# Nanobody variants against the type III secretion chaperone SycE

The target was SycE from Parachlamydia: MLDNHMKRLAAELELENSMTTETPGVYAFPLSEDIKIYILTISEGIYFECAFAPCPSTRQEELFTQLLLANLFGQGTRGATLGLSEEGKLVKLSQLLENKEDYQLFKNNLEDFINSVDFWSEETLTYNK

The starting nanobody, numbered sequentially rather than by an antibody scheme, was: QVQLVESGGGVVQPGRSLRLSCAASGFPVNSRNMGWYRQAPGKQRELVASISRDLGNTNYADSVKGRFTISRDNSKNTMYLQMNSLKPEDTAVYYCATLKMARDGPLRADHWGQGTQVTVSS

The two are predicted to dock like this:
């Protein structure tokens, strides 16, 4: 399912490949020069993940409070979850799409995920002051 | 500095076609969500059509589905609105805009062009 979705998406975007990585079954959507969205199948569905910004050096407690509130109330996430990387150095977004089969739903979910990354990338930058 | 400049408006008879252009500067046209709004006299601006960043997903207001087509040409950094089968009800000032996701979830207009008048009259 994901392999076919990625092939179809790459064709629609006129890309040279299906956005494959060195890891079989793991795809990378290039959102910008520095930001990639990783997409892979897990047992529960299609998993989206993006580490989009470093944690700021100042006002971390203030940012983390906003991330937790956003998760609780669904603010700027559209069904995704905000979190930190394992080492706590990067801010990331992740989401599970349970339906593996529907291409249009896959595209709509990816679009929402991109918009959420864009919003929180901008929001996180305001804490570097 | 984001700038948006609309063109292509005019006076046309019902049933005819117009193509509006939105020349973007300061950003690649496919790097932001974009849309066309219209405002008839005495009414609020309404979203007519939108096109998503990167993926190019399109959405249309029910009143224009099947008649209007939004598109973009990345090489010219320009967004378009092809308006076919125009009706007197389509008379409005048409604006292009960038769209940004708000904290509460919806996409809302962020930057606006100056607008271009479309008048459909017999």
């Amino acid at each position: 399912m994901l392999d076919n979705h990625m092939k179809r998406l790459a064709a629609e975007l006129e890309l040279e490949n299906s956005m494959t990585t060195e890891t079989p079954g793991v795809y990378a959507f290039p959102l910008s020069e520095d930001i990639k969205i990783y997409i892979l199948t897990i047992s529960e569905g299609i998993y989206f993940e993006c580490a989009f910004a470093p944690c700021p050096s100042t006002r971390q407690e203030e940012l983390f409070t906003q991330l937790l509130l956003a998760n609780l109330f669904g603010q700027g996430t559209r069904g995704a979850t905000l979190g930190l990387s394992e080492e706590g150095k990067l801010v990331k977004l992740s989401q599970l799409l349970e339906n593996k089969e529907d291409y249009q739903l896959f595209k709509n979910n990816l679009e929402d995920f991109i918009n959420s990354v864009d919003f929180w990338s901008e929001e996180t930058l305001t804490y570097n002051k | 500095q984001v700038q948006l400049v609309e063109s292509g408006g005019g006076v046309v008879q019902p049933g005819r076609s117009l193509r509006l252009s939105c020349a973007a500067s300061g950003f690649p046209v496919n790097s932001r969500n974009m849309g066309w709004y219209r405002q008839a006299p005495g009414k609020q601006r309404e979203l007519v059509a939108s096109i998503s960043r990167d993926l190019g997903n399109t959405n249309y207001a029910d009143s224009v589905k099947g008649r209007f087509t939004i598109s973009r040409d990345n090489s010219k950094n320009t967004m378009y609105l092809q308006m076919n089968s125009l009706k007197p009800e389509d008379t409005a000032v048409y604006y292009c805009a960038t769209l940004k996701m708000a904290r509460d979830g919806p996409l809302r207009a962020d930057h606006w062009g100056q607008g271009t008048q479309v008048t459909v009259s017999s």

Nothing was measured; all structures and outcomes here are computed predictions.

## 1. M101W, P106Q

In the binder's CDR3, M101 lay against target G76, R78, N115, S116 and F119, while P106 grazed R78. All told, the variant was predicted to bind far more weakly, so the start remained the working design. W101 reached only target R78 and N115, suggesting that the indole fitted poorly where flexible methionine had settled.

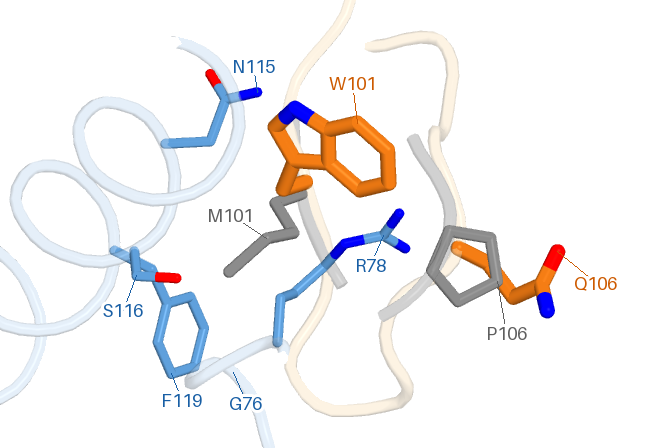
M101W and P106Q near target R78, N115 and F119, with old side chains gray, new ones orange and target residues blue. These views use one predicted model apiece and draw its polar contacts as dashes; the text follows the consensus of the predictions, so the two can differ.

## 2. M101Q, R103I

Along with M101, this changed CDR3's R103, which hydrogen-bonded to target Q66 and Q75 and leaned on F119 and W120. Of the two designs, the better predicted binder was the working design. Q101 gave up target G76 and S116, and I103 lost W120 and the side-chain hydrogen bonds; either could have mattered.

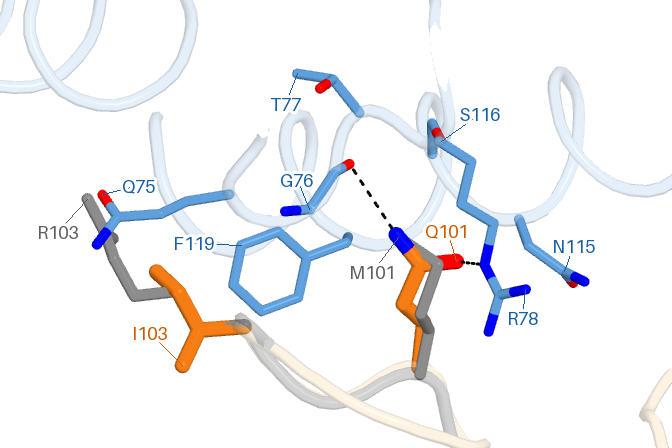
M101Q and R103I near target Q75, R78 and F119.

## 3. N33D, K100F

N33 in CDR1 hydrogen-bonded to target N115, and K100 in CDR3 formed a salt bridge with target E122. Carrying these edits, the modelled complex appeared far less stable. No reliable pose emerged, but adding an acid while removing a base plausibly suited this acidic helix badly.

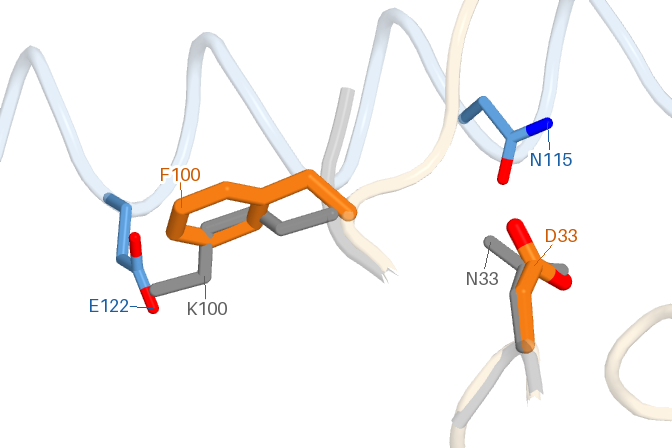
K100F and N33D laid onto the working design's pose, near target N115 and E122.

## 4. R53A, R103L

This replaced both R103 and CDR2's R53, which rested on target I114 and paired with D118. Predicted affinity fell sharply. The binder could not be placed with confidence, so the loss of both arginines' polar interactions is only a possible explanation.

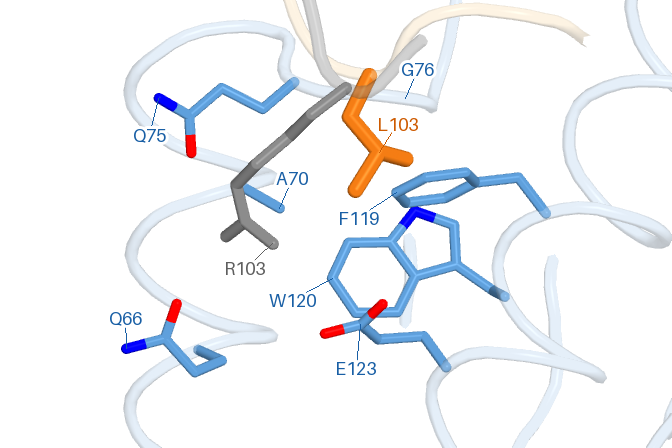
R103L laid onto the working design's pose, near target Q75, F119 and W120.

## 5. S52Y, L55M, R103H

In CDR2, S52 hydrogen-bonded to target E111, and L55 nestled against target F29, L110 and E111; R103 changed with them. Judged against the working design, the variant's predicted hold was far looser. Tyrosine may have crowded the serine's site, but there was no trustworthy pose to check.

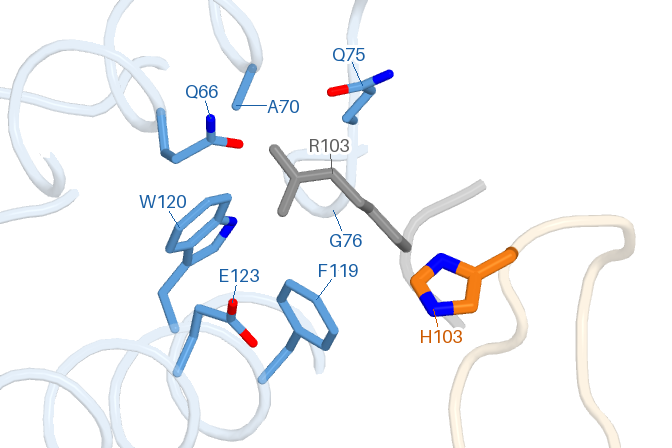
R103H laid onto the working design's pose, near target Q66, Q75 and F119.

## 6. D54L, L99I, R103I

CDR2's D54 skimmed target L13, F29, L31 and I114. In CDR3, L99 had no steady partner, and R103 lay across target Q75 and F119. Overall, the variant was predicted to bind more strongly and became the working design.

L54 settled onto target F29 and L31, and neighbouring R53 also reached L31. I103 kept target Q75, F119 and a main-chain hydrogen bond to G76. Replacing a carboxylate beside a hydrophobic patch was the likeliest benefit, though it was not tested alone.

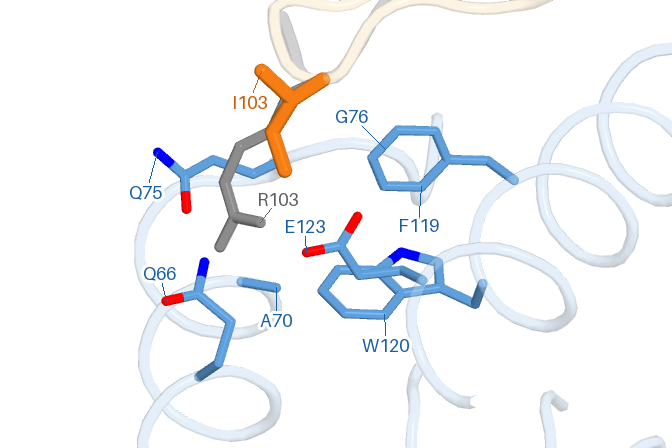
R103I near target Q75, G76 and F119.

## 7. N33D, L55I

N33 still bonded to target N115, while L55 now touched target L9, F29, L110, E111 and I114. The working design was by far the better predicted binder of the two. The pose shifted, D33 had no lasting contact, and I55 lost target L9 and I114. The new charge, the β-branched side chain or both may have unseated the loops.

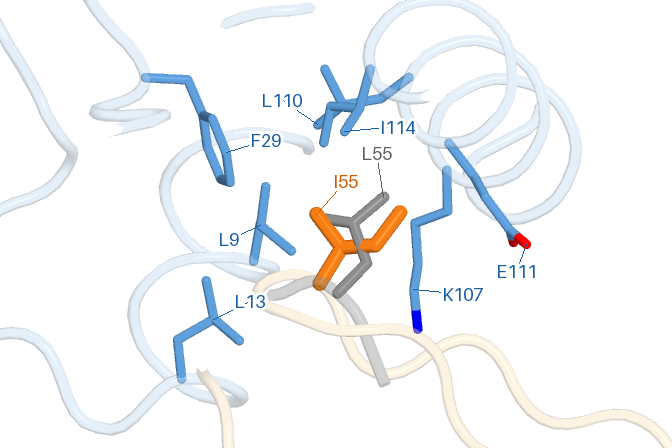
L55I near target L9, F29, L110 and I114.

## 8. P28T, I103R

P28 in CDR1 made no persistent contact, and I103 rested on target Q75 and F119. With these edits, the modelled complex appeared more stable, and both were carried forward. T28 found no partner, but the restored arginine kept the packing and now formed a salt bridge with target E123, a plausible source of the gain.

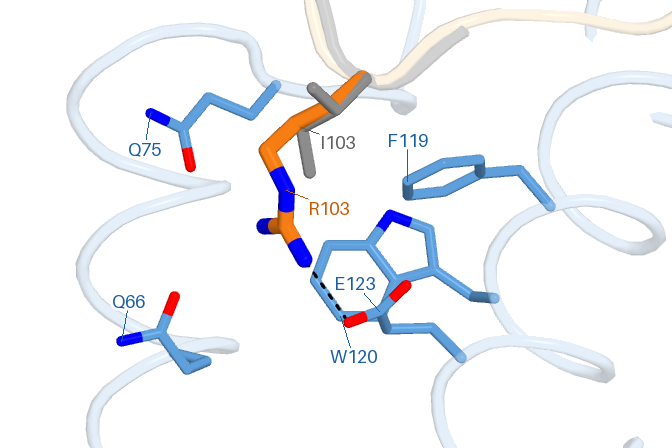
I103R near target Q75, F119 and E123.

## 9. R53K, I99R

R53 engaged target I114 and D118, whereas I99 had no regular partner. Predicted affinity rose, and this became the working design. K53 made the same contacts as the arginine, R99 made no steady ones, and binder N57 lost its packing against target E111. The contacts did not explain the improvement.

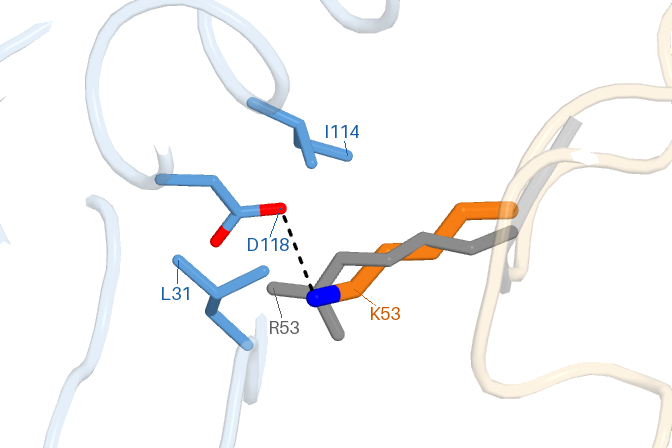
R53K near target L31, I114 and D118.

## 10. N30S, R99L, R103F

Neither CDR1's N30 nor R99 consistently met the target, while R103 bonded to target Q75 and E123. Against the working design, the variant's computed hold was looser. F103 lay against target Q75, F119 and W120 but could not make arginine's polar side-chain bonds. That loss may have mattered, as may removing the charge at binder position 99.

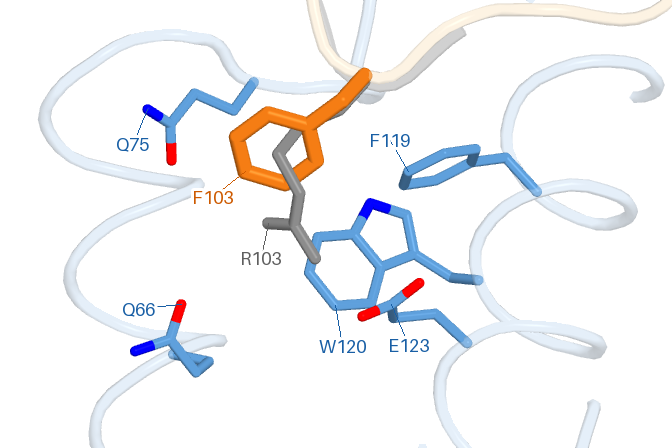
R103F near target Q75, F119, W120 and E123.

## 11. K53Q, L55N, P106D

K53 paired with target D118, L55 covered target F29, L110 and I114, and P106 brushed target R78. All told, predicted binding was far weaker. In a shifted pose, Q53 made only a backbone hydrogen bond to target E111, N55 moved to target K107 and N108, and D106 found no steady partner. Losing the salt bridge and the hydrophobic anchor probably outweighed the new bonds.

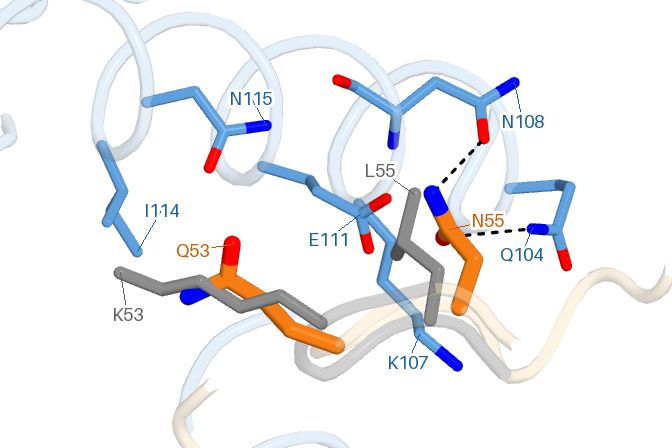
L55N and K53Q near target K107, N108 and E111, with the old binder laid onto the new pose.

## 12. L54S, A102V

L54 sat on target F29 and L31, and CDR3's A102 just reached target F119. Of the two designs, the prediction strongly favored the working design. S54 kept target F29 but lost L31, while V102 remained peripheral. Serine was probably too small and polar for this patch, although valine could also have strained CDR3.

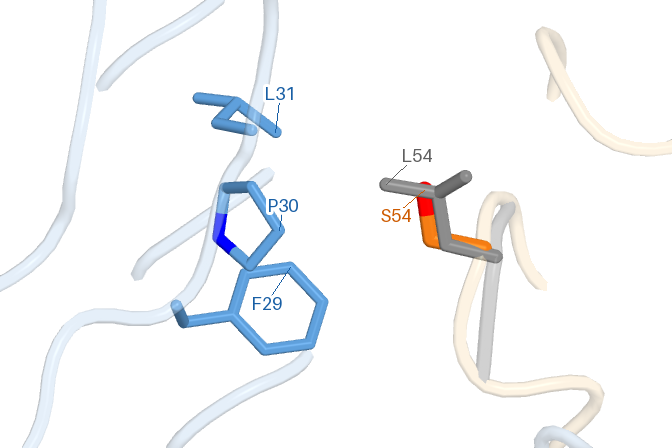
L54S near target F29, P30 and L31.

## 13. M101N, A102M

M101 spanned the target's G76–R78 loop and the helix bearing N115 and F119, with A102 at the edge of F119. Carrying both edits, the modelled complex appeared much less stable. The binder shifted, leaving N101 with just a hydrogen bond to the backbone of target N115, and M102 grazing target E111 and N115. Asparagine seemed too short and polar to replace methionine's packing.

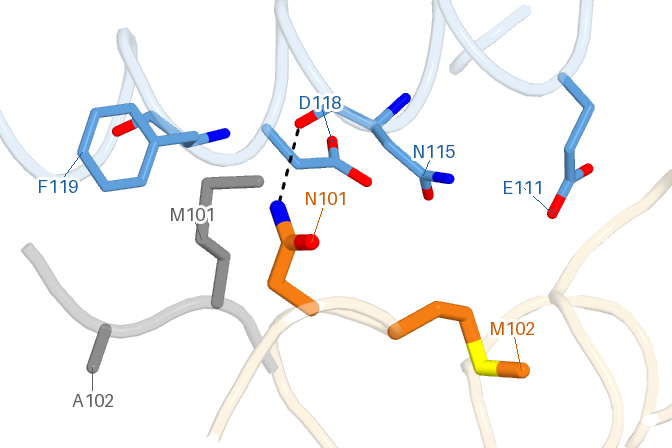
M101N and A102M near target E111, N115 and F119, with the old binder laid onto the new pose.

## 14. S52A, L54S

S52 lay against target E111, and L54 against target F29 and L31. With these edits, expected affinity dropped steeply. A52 preserved its contact, but S54 traded the hydrophobic patch for a backbone hydrogen bond to target E111. This second large loss involving L54S pointed toward the leucine's importance, without isolating it.

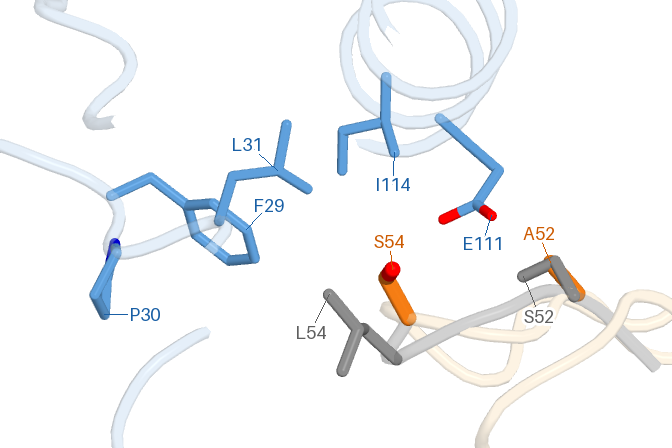
L54S and S52A near target F29, L31 and E111.

## 15. L54W, R103Q

L54 covered target F29 and L31, while R103 held target Q75, G76, F119 and E123. Compared with the working design, the predicted grip was much looser. W54 kept the patch and spread to target E111, I114, N115 and D118, but Q103 touched only target Q66 and F119. Binder K100 also lost its salt bridge. The bulky indole may have displaced its neighbours while glutamine loosened CDR3.

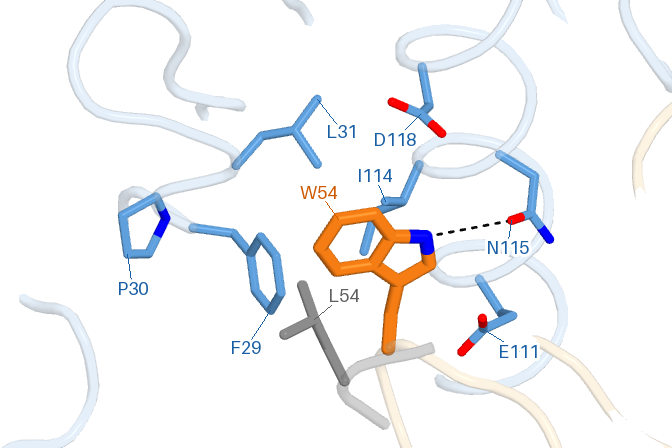
L54W near target F29, L31, I114 and D118.

## 16. N57L, A109P

N57 in CDR2 hydrogen-bonded to target K107 and E111; A109 in CDR3 had no stable contact. On balance, the variant was predicted to bind about as well as the working design, which was kept. L57 leaned on the same target residues, P109 stayed uninvolved, and binder S52 gained a hydrogen bond to target E111. These contacts apparently offset the lost bonds.

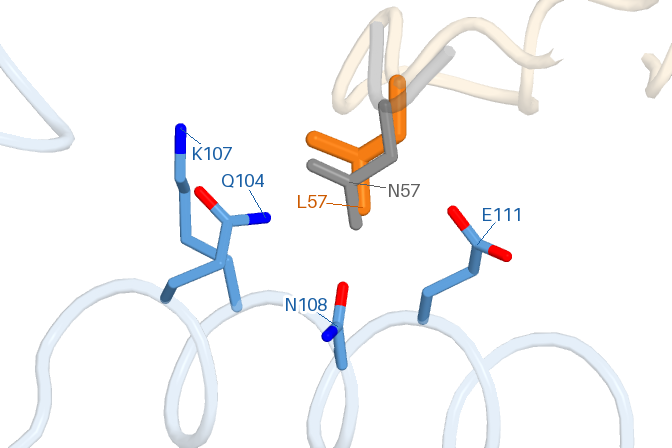
N57L near target K107 and E111.

## 17. L55H, N57Y, R103Y

L55 occupied the patch around target F29 and L110, N57 bonded to target K107 and E111, and R103 paired with target E123. Of the two designs, the working design was much the better predicted binder. No dependable pose was found; the rings may have fitted poorly, but no single edit could be blamed.

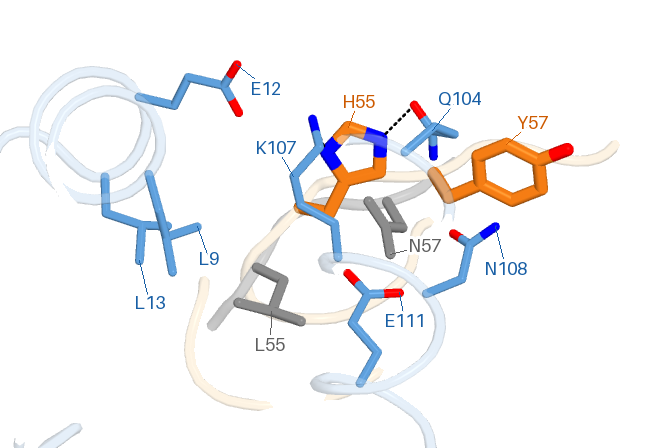
L55H and N57Y laid onto the working design's pose, near target L9, K107 and E111.

## The best design and what the predictions favor

Variant 9 ranked best and was predicted to bind far more strongly than the start, from which it differed by P28T, R53K, D54L and L99R: QVQLVESGGGVVQPGRSLRLSCAASGFTVNSRNMGWYRQAPGKQRELVASISKLLGNTNYADSVKGRFTISRDNSKNTMYLQMNSLKPEDTAVYYCATRKMARDGPLRADHWGQGTQVTVSS

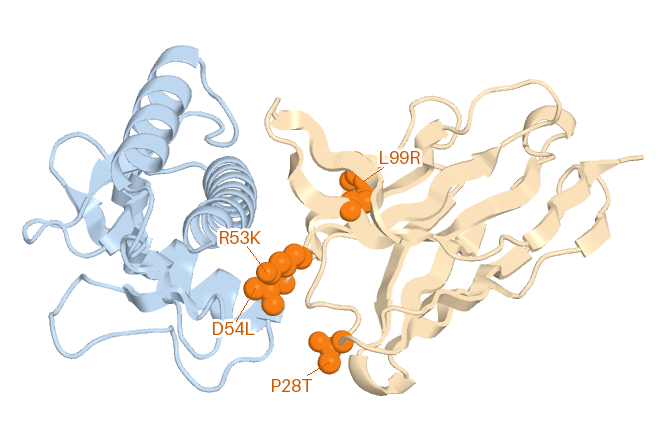
The final complex, with the target pale blue, the binder pale orange and side chains that differ from the start as orange spheres.

Because every variant combined edits, preferences at single positions remain inferences. In CDR2, the predictions favor leucines at 54 and 55, covering target F29, L31, L110 and I114. In CDR3, they favor methionine at 101, between the target's G76–R78 loop and its helix at N115–F119. Around these anchors they favor positive side chains, with binder K53, K100 and R103 facing target D118, E122 and E123 respectively. Neutral N33 against target N115 and a small residue at binder position 52 complete the picture, while binder position 57 appears to accept either asparagine or leucine.

The predictions argue against an acid at binder position 33, small polar or bulky aromatic residues at 54 and 55, tryptophan or amides at 101, and stripping away the positive charges that face the target's acidic helix.